# Antibody variants against a Hyphomicrobiales DUF2293 domain-containing protein

One helical arginine of the target, a DUF2293 domain-containing protein from Hyphomicrobiales, met both chains of the starting antibody Fv, pairing with a heavy-chain glutamate and hydrogen bonding to the light-chain backbone. All structures and binding outcomes described here were computed, not measured.

Target sequence: MPRTPRKERISRYSHAVVCQHVRKKHPGCPDFAVERIAAEIAGREWKGATLGRAVGIVMQSTLRHLMTEYETLLLHGIDREDARRRVQPKIEAMLAVWKRPPVSAGVVSR

Starting Fv: VH: QVQLVQSGAEVKKPGASVKVSCKAFGYISDLSPAHWVRQAPGQGLEWVGWISPGFGITNYAQKFQGRVTMTRDTSISTAYMELSRLRSDDTAVYYCAREDYLTGALYIWGQGTMVTVSS VL: DIQMTQSPSSVSASVGDRVTIACRASESISDNLNWYQQRPGKAPQLLIYAASSLASGVPSRFSGSGSGTDFTLTINSLQPEDFATYYCQQGLWFPVTFGGGTKLEIK

Here is the predicted structure of the unmutated complex.
Amino acid sequence: MPRTPRKERISRYSHAVVCQHVRKKHPGCPDFAVERIAAEIAGREWKGATLGRAVGIVMQSTLRHLMTEYETLLLHGIDREDARRRVQPKIEAMLAVWKRPPVSAGVVSR
Amino acid sequence: QVQLVQSGAEVKKPGASVKVSCKAFGYISDLSPAHWVRQAPGQGLEWVGWISPGFGITNYAQKFQGRVTMTRDTSISTAYMELSRLRSDDTAVYYCAREDYLTGALYIWGQGTMVTVSS
Amino acid sequence: DIQMTQSPSSVSASVGDRVTIACRASESISDNLNWYQQRPGKAPQLLIYAASSLASGVPSRFSGSGSGTDFTLTINSLQPEDFATYYCQQGLWFPVTFGGGTKLEIK
């Protein structure tokens, strides 16, 4: 019996699976960011990327655009490679925060 | 199945203003910048400007500085370009396009809006 | 501003031919070079990003190469639908700039 050829390595990840992964691996990631990252990953096909790699790529891009001066650097004529390099330390600091469990607010805050 | 749909053709007199809309249907990343590119009849592509997805920072080609305003309304997935003090050499098809923030490429384009400026 | 120079401005070819289109940037843009196809009366469509990566749904007869300032788009075994105008573009630096275009015509 002939074997069906293996298909090209293209992956799709559901929103729910991405949310579970992000909350597990990045417990300090706030819920709004988890939802945004999950929407981004679930909204496209992934060629040659595991879920973990896709999450890492999208987390870096999300932080770069929304939480750093990256866009302002581009406006001022800094090329994309240099702008990415300049903001990378802030991205790494934010990722380190997201890898740790959130600091408890305590019962009193209610 | 992402689609960009632009507002209809416009005929304007010199000195008038035009505002072109570009509405996205289907999923487009909130991190995807909007670009505007025009093409005069029989000519090449000319970049007009860009609006950032994060803070709405704009960058315009020098020849349009002071005459163009780009805005967006994220609640209806729509980008706008307004060009004022129109001249006959502003006659062109105006395209909106969205950038894939992961690659930097303009991966989806609207159908174009013909703007004709005539006396 | 980065000037993008395409050559040739037009080329005549037959179905089945191999065609190469050149694009040169006035300064290094690393691999930040995109290629677009525009069929008559239609909006441009992305073909190649990052100098050599095929966009989704683009046939494998299209390929891109180059880095720095010199880039090429190659079309192997031309098909009737490939007769169009091709543009290179850089977005590394503002303003974003396009090449002047290369019109590929049927011989």
């Amino acid at each position: 019996m002939p074997r069906t050829p293996r298909k090209e390595r293209i992956s799709r990840y559901s929103h729910a699976v991405v949310c579970q992964h992000v909350r597990k691996k990045h417990p300090g990631c706030p819920d709004f960011a988890v939802e945004r990252i999950a929407a981004e990953i679930a909204g496209r096909e992934w060629k040659g990327a595991t879920l973990g790699r896709a999450v890492g790529i999208v987390m870096q891009s999300t932080l770069r655009h929304l939480m750093t001066e990256y866009e302002t650097l581009l406006l001022h004529g800094i090329d994309r490679e240099d702008a990415r390099r300049r903001v990378q330390p802030k991205i790494e600091a934010m990722l380190a925060v997201w890898k740790r469990p959130p600091v408890s607010a305590g019962v009193v805050s209610r | 199945q992402v689609q960009l749909v632009q507002s209809g053709a416009e005929v304007k007199k010199p000195g008038a203003s035009v505002k072109v809309s570009c509405k996205a249907f289907g999923y487009i990343s909130d991190l995807s910048p909007a670009h505007w590119v025009r093409q005069a009849p029989g000519q090449g592509l000319e970049w007009v400007g860009w609006i950032s997805p994060g803070f709405g920072i704009t960058n315009y080609a020098q020849k349009f500085q002071g005459r163009v305003t780009m805005t967006r309304d994220t609640s209806i997935s729509t980008a706008y370009m307004e060009l004022s003090r129109l001249r006959s050499d502003d006659t062109a098809v105006y395209y909106c396009a969205r950038e894939d923030y992961l690659t930097g490429a303009l991966y989806i384009w609207g159908q174009g809006t013909m703007v004709t400026v005539s006396s | 501003d980065i000037q993008m120079t395409q050559s040739p401005s037009s080329v005549s070819a037959s179905v089945g031919d191999r065609v190469t289109i050149a694009c040169r940037a006035s300064e290094s843009i690393s691999d930040n070079l995109n290629w677009y196809q525009q069929r008559p009366g239609k909006a441009p469509q992305l073909l190649i990003y990052a100098a050599s990566s095929l966009a989704s749904g683009v046939p494998s007869r299209f390929s891109g190469s180059g880095s720095g300032t010199d880039f090429t788009l190659t079309i192997n075994s031309l098909q009737p639908e490939d007769f169009a105008t091709y543009y290179c573009q850089q977005g590394l630096w503002f303003p974003v700039t396009f090449g002047g275009g290369t019109k590929l015509e049927i011989k």

Numbering is sequential along each chain. Each step was made on the working design, the best variant up to that point, and compared with it.

## The heavy-chain loops and the target helices

Step 1 combined heavy-chain G54→K + Y101→R. The backbone of G54, in CDR-H2, had hydrogen bonded to target E71, and Y101, in CDR-H3, had rested against target S61. With these mutations, the Fv was predicted to bind more readily, and it became the working design.

R101 formed a salt bridge with target E40, hydrogen bonded to target S61 and T62, and lay against target H65. K54 lost the backbone bond and sat near the like charge of target R36, while heavy-chain Y27 and S29 lost their bonds to target E40. The polar network around R101 may have outweighed these costs, but neither mutation was tested alone.

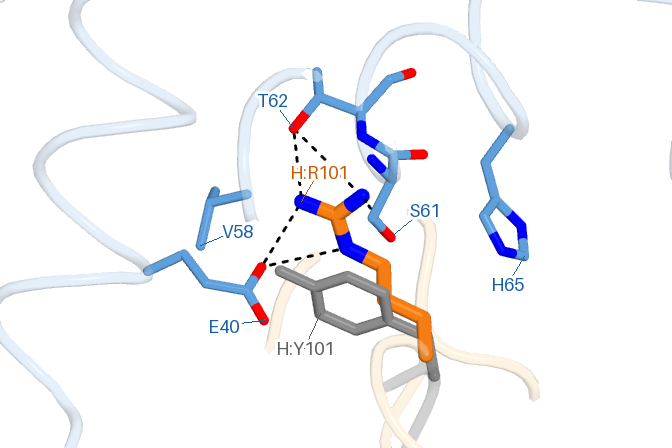
Heavy-chain Y101→R, with the old side chain in gray, the new one in orange, and target E40, V58, S61, T62 and H65 in blue. The close-ups each come from a single predicted structure, whose polar contacts are dashed; the text follows the consensus of the predictions, so the two can differ.

Step 2 made heavy-chain P33→D in CDR-H1, where the proline had only grazed target E71. Under this mutation, predicted affinity fell steeply, and the proline was kept. The variant could not be placed on the target with confidence. An aspartate may have been repelled by target E71, or the loop may have needed the rigidity of proline.

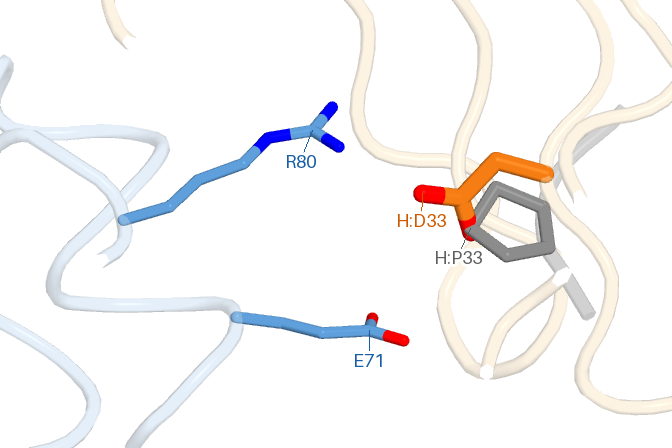
Heavy-chain P33→D, shown with target E71 and R80.

Step 3 made heavy-chain F55→I in CDR-H2, replacing a ring that had leaned on target L66. The variant was predicted to bind about equally well and was not adopted. Isoleucine found no stable contact, and heavy-chain W50 left target E71. Either these contacts mattered little, or their loss was offset as heavy-chain K54 moved away from target R36.

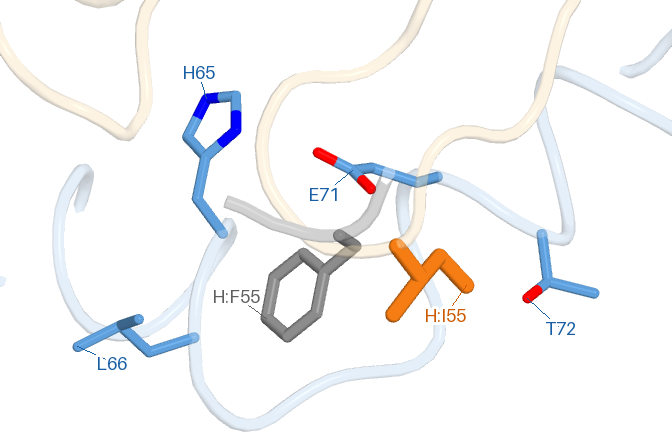
Heavy-chain F55→I, shown with target H65, L66, E71 and T72.

## CDR-L3 and the heavy-chain loops beside it

Step 4 made light-chain V96→L in CDR-L3, where valine had no consistent contact with the target. The Fv now bound more readily in the prediction, and L96 was carried forward. The longer side chain just reached target R80. So slight a contact hardly explained the gain, although leucine may have filled space better where the two chains meet.

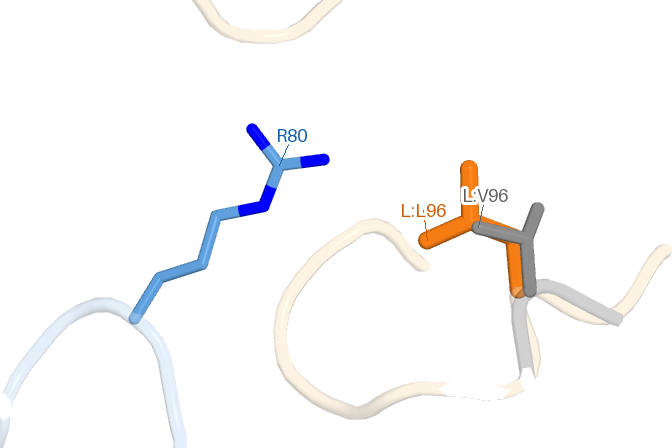
Light-chain V96→L, shown with target R80.

Step 5 paired heavy-chain L31→Y + light-chain W93→H. L31, in CDR-H1, had nestled against target T62, H65 and L66, and W93, in CDR-L3, against target D79. Computed affinity barely moved, so the working design stood. Both new residues kept those contacts, and Y31 also reached target R36. The two positions appeared to accept a change in size without profiting from it.

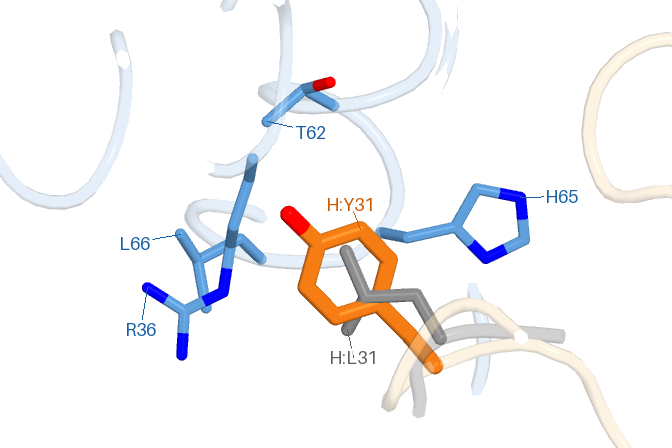
Heavy-chain L31→Y, shown with target R36, T62, H65 and L66.

Step 6 altered CDR-H3 with heavy-chain D100→E + G104→P. D100 had formed a salt bridge with target R44 while lying near the like charge of target E40, and G104 had brushed target R80. The variant was predicted to bind far worse and was discarded. The Fv took a different pose, in which E100 had no steady partner and P104 lightly touched target A16 and Q20. Proline restricts the backbone and could have reshaped the loop, but the longer acid could also have been responsible.

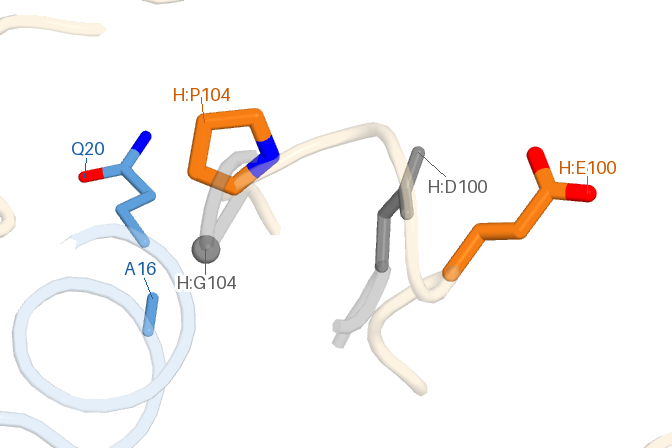
Heavy-chain D100→E + G104→P, with the earlier binder laid onto the variant's pose and target A16 and Q20 drawn.

Step 7 combined heavy-chain T58→S + light-chain L92→V. T58, in CDR-H2, had skimmed target L75. L92, in CDR-L3, had packed against target D79 and E81 and shared a backbone hydrogen bond with target R80. So modified, the Fv was expected to bind much less readily, and neither mutation was kept.

S58 behaved like the threonine. V92 retained the backbone bond but lost both packing contacts, and heavy-chain R101 no longer packed against target S61. The shorter, β-branched valine was the likelier cause, though it was not isolated.

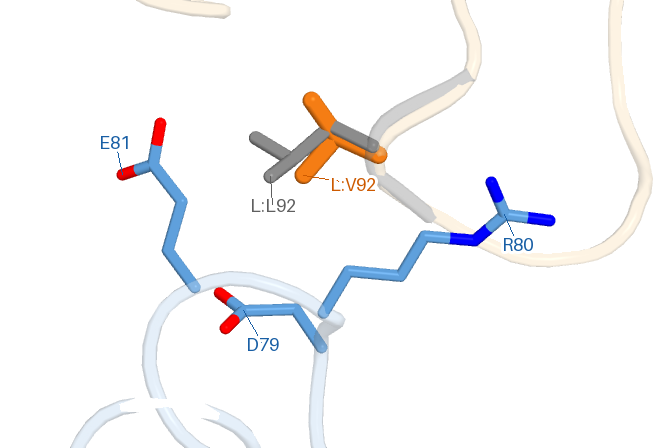
Light-chain L92→V, shown with target D79, R80 and E81.

## CDR-H3 and the target arginines

Step 8 introduced heavy-chain G104→H + light-chain W93→K. The glycine had been in marginal contact with target R80, and the tryptophan had covered target D79. Under this pair, modelled affinity rose, and both mutations entered the working design.

H104 lay against target R80 and hydrogen bonded to it and to target R84. K93 stayed on target D79, while heavy-chain R101 lost its hold on target S61. Either the histidine's bonds or a positive charge beside the target aspartate might have helped, and the step did not separate them.

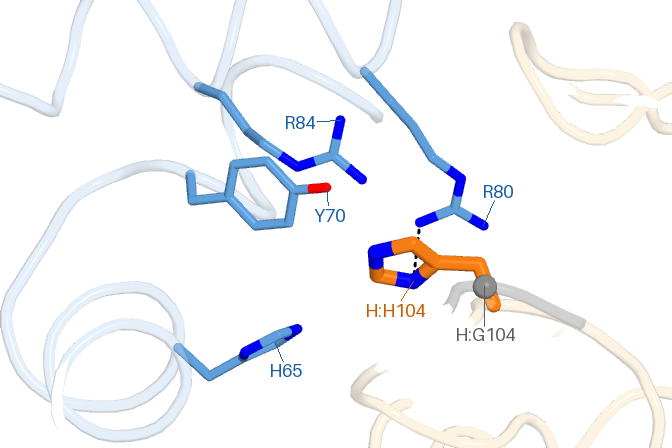
Heavy-chain G104→H, shown with target H65, Y70, R80 and R84.

Step 9 made heavy-chain D100→E alone, lengthening the acid that paired with target R44 by one methylene. The variant was predicted to bind far worse, and aspartate was retained. No reliable pose emerged. Because the charge was unchanged, the position seemed to depend on the reach or geometry of aspartate. This mutation might also have sufficed for the loss in step 6.

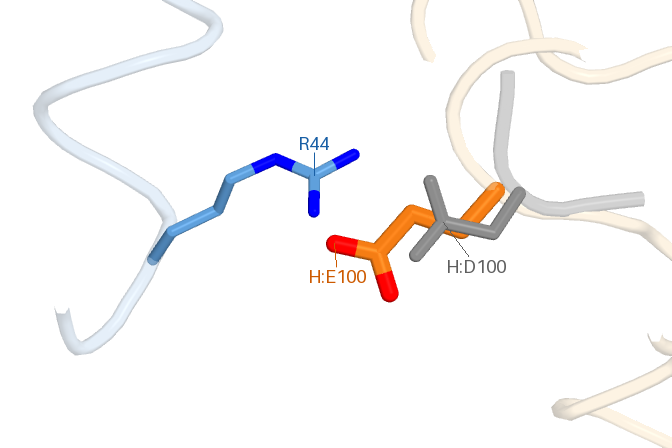
Heavy-chain D100→E, with the variant laid onto the earlier design's pose and target R44 drawn.

Step 10 combined heavy-chain E99→D + R101→N in CDR-H3. E99 had made a salt bridge with target R80, and R101 had made one with target E40 along with a hydrogen bond to target T62. The resulting Fv was computed to bind much less readily and was set aside. Its pose was too uncertain to assign contacts. Both side chains were shortened and one lost its charge, which plausibly put both salt bridges at risk.

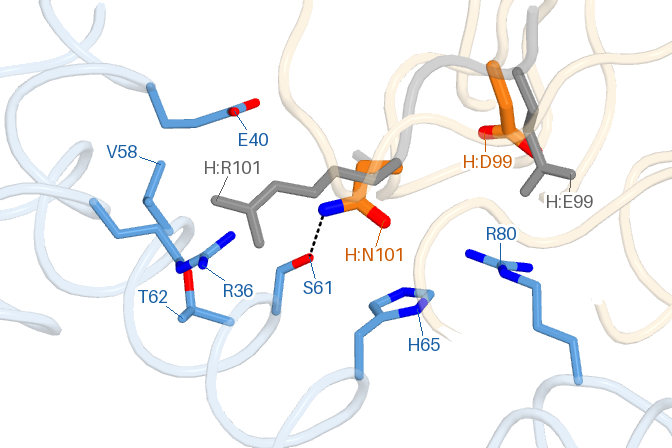
Heavy-chain E99→D + R101→N, shown with target residues including E40, T62 and R80.

## The light-chain loops and CDR-H2

Step 11 made light-chain G91→Y in CDR-L3, where the glycine backbone had hydrogen bonded to target R80. Predicted affinity stayed about level, and glycine remained. Tyrosine made the same bond and added no contact, consistent with an interaction that belonged to the main chain.

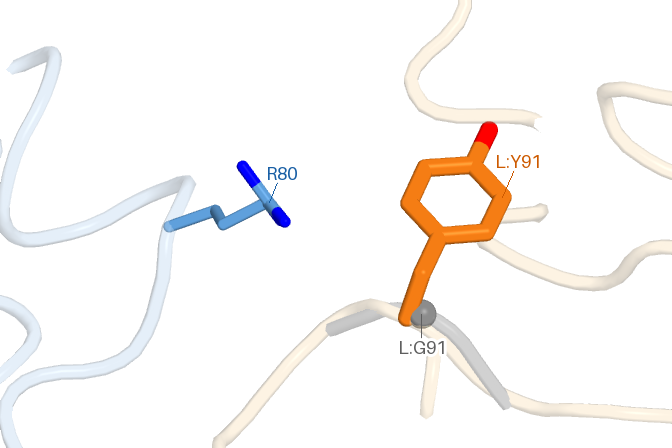
Light-chain G91→Y, shown with target R80.

Step 12 paired heavy-chain I57→L + light-chain L92→Y. I57, in CDR-H2, had rested on target L75, and L92 had spanned target D79 to E81. The variant was predicted to bind about as well as the working design and did not replace it. L57 stayed on target L75, while Y92 preserved the leucine's contacts and added a hydrogen bond to target D79. An exposed hydrogen bond often gains little because it replaces bonds to water, which may have applied here.

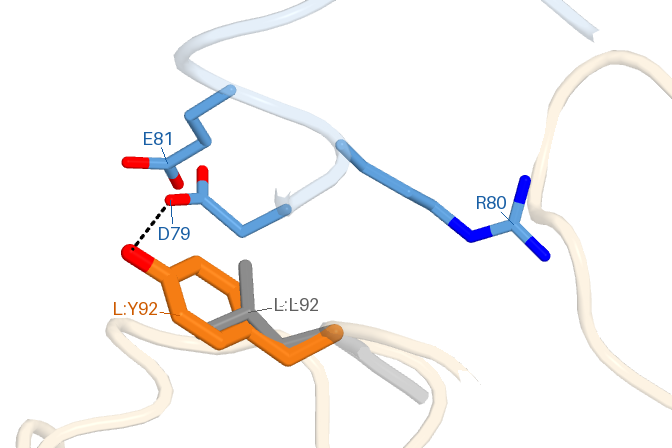
Light-chain L92→Y, shown with target D79, R80 and E81.

Step 13 combined heavy-chain K54→Q + light-chain L92→V. K54 had sat near target R36, and L92 had packed against target D79 and E81. With this pair, the Fv was predicted to bind much less readily, and the working design was unchanged.

Q54 removed the like-charge pairing and settled on target L66, which heavy-chain F55 no longer touched. V92 kept target D79 and the backbone bond to target R80 but lost target E81, as did light-chain N32. Both variants carrying V92 had thus lost packing on target E81 and fared badly, which implicated the valine without proving it responsible.

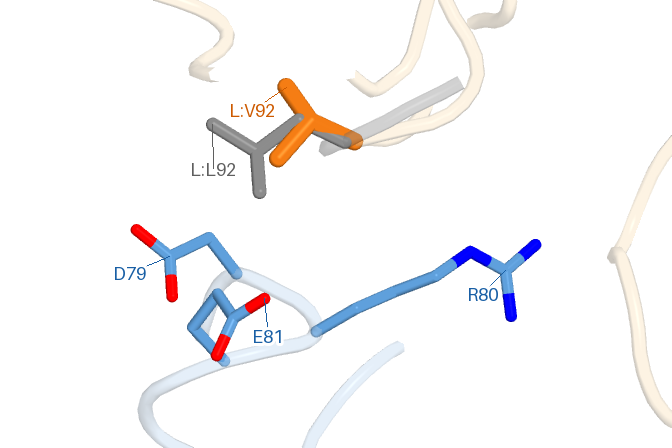
Light-chain L92→V, with target D79, R80 and E81 drawn.

Step 14 made heavy-chain T58→V + light-chain S30→Y. T58 had scarcely reached target L75, and S30, in CDR-L1, had hydrogen bonded to target E81. Under these mutations, computed affinity was essentially unchanged, and neither was carried forward. V58 remained peripheral, and Y30 packed against target E81 in place of the hydrogen bond, apparently an even exchange.

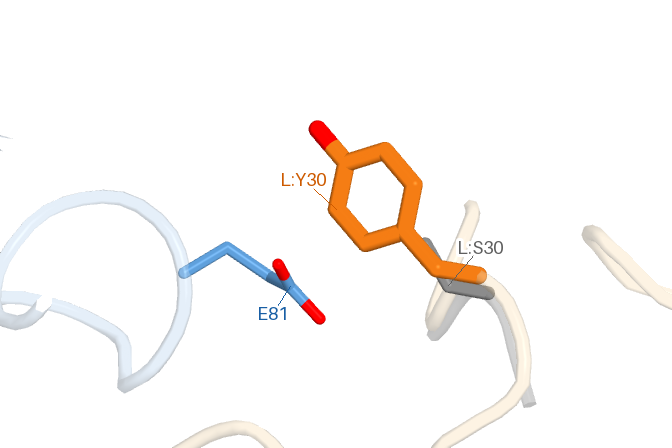
Light-chain S30→Y, shown with target E81.

## The charged sites around target R80 and E40

Step 15 combined heavy-chain E99→R + light-chain K93→P. E99 had paired with target R80, and K93 had lain along target D79. The variant was predicted to bind far worse and was dropped. It gave no dependable pose. Reversing the charge opposite target R80 would be expected to cause repulsion, although proline may also have distorted CDR-L3.

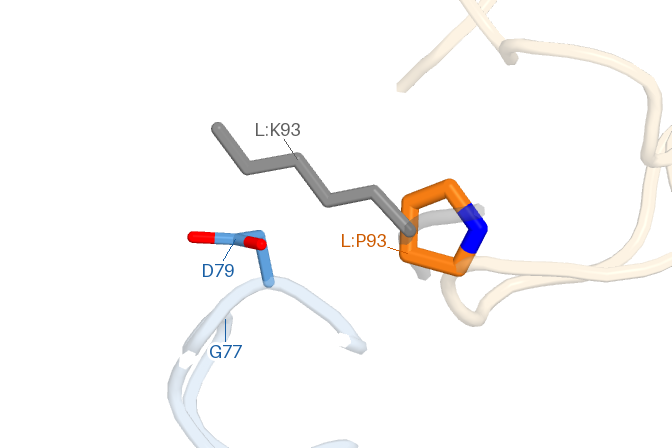
Light-chain K93→P, shown with target G77 and D79.

Step 16 made heavy-chain R101→Y + H104→G, returning both positions to their starting residues. R101 had engaged target E40 and T62, and H104 had bonded to target R80 and R84. The Fv was now predicted to bind more readily and became the working design.

Y101 hydrogen bonded to target E40 and T62 and packed against target E40, S61 and H65. Heavy-chain Y27 regained its bond to target E40, and G104 only grazed target R80. Tyrosine therefore seemed able to serve the same polar patch without a charge. As both positions had only changed within pairs, the gains in steps 1 and 8 could not be credited to R101 or H104, however favorable their contacts looked.

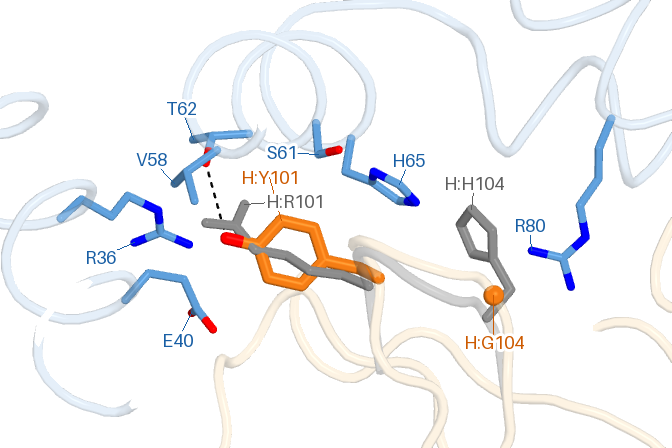
Heavy-chain R101→Y + H104→G, shown with target residues including E40, S61, T62, H65 and R80.

Step 17 made heavy-chain S29→Y in CDR-H1, where serine had lightly touched target E40. Under this mutation, predicted affinity fell, and serine was kept. Y29 packed against target E40 and R44, and heavy-chain I57 reached target E71, but heavy-chain F55 lost target L66. The contacts did not clearly explain the decline, though the ring may have crowded charged residues already engaged by CDR-H3.

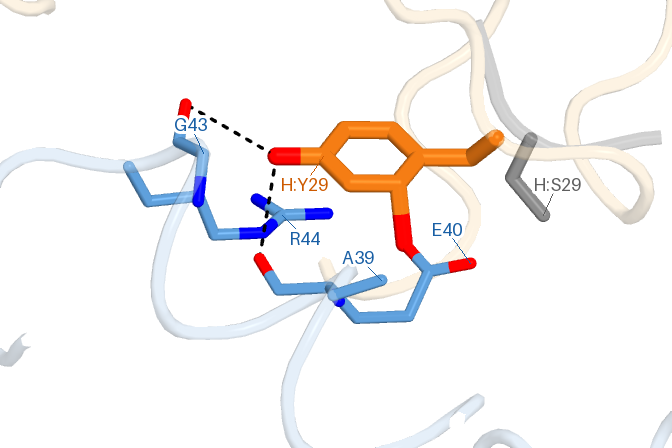
Heavy-chain S29→Y, shown with target A39, E40, G43 and R44.

## The interface as a whole

The design from step 16 ranked highest. It had a confidently modelled interface and was predicted to bind far better than the start, from which it differed by heavy-chain G54→K + light-chain W93→K + light-chain V96→L. Of these, only V96→L had been tested alone.

Final Fv: VH: QVQLVQSGAEVKKPGASVKVSCKAFGYISDLSPAHWVRQAPGQGLEWVGWISPKFGITNYAQKFQGRVTMTRDTSISTAYMELSRLRSDDTAVYYCAREDYLTGALYIWGQGTMVTVSS VL: DIQMTQSPSSVSASVGDRVTIACRASESISDNLNWYQQRPGKAPQLLIYAASSLASGVPSRFSGSGSGTDFTLTINSLQPEDFATYYCQQGLKFPLTFGGGTKLEIK

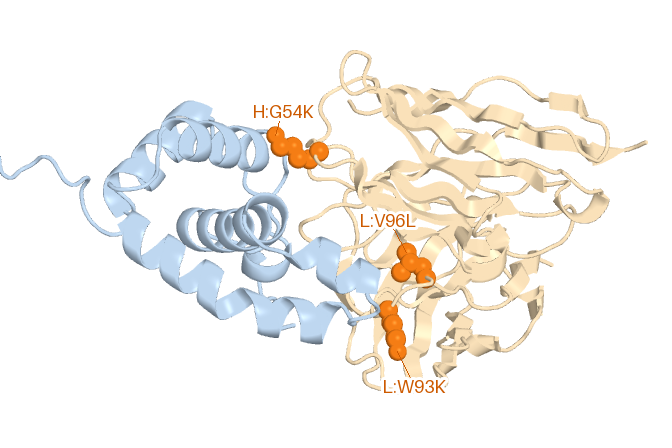
The whole final complex, with the target in pale blue, the binder in pale orange, and side chains that differ from the start as orange spheres.

The predictions favored a binder that met the target's arginines with acids: heavy-chain E99 for target R80, heavy-chain D100 for target R44 and the unvaried heavy-chain D30 for target R36. Heavy-chain position 101 suited a large side chain able to bond to target E40 and T62, with tyrosine in the best design. Heavy-chain L31 and L102 supplied packing along target residues 57 to 66.

In the light chain, the predictions favored backbone bonds from positions 91 and 92 to target R80, leucine or tyrosine at 92 to cover target D79 and E81, and leucine at 96. Tryptophan, histidine and lysine at light-chain 93 all reached target D79, with lysine in the best design.

They disfavored heavy-chain P33→D, D100→E and S29→Y. On the weaker evidence of paired mutations, they also argued against shortening or charge-reversing heavy-chain E99, and against asparagine at heavy-chain 101, valine at light-chain 92, and proline at heavy-chain 104 or light-chain 93. Preserving the geometry of the existing salt bridges appeared to matter more to predicted binding than adding contacts.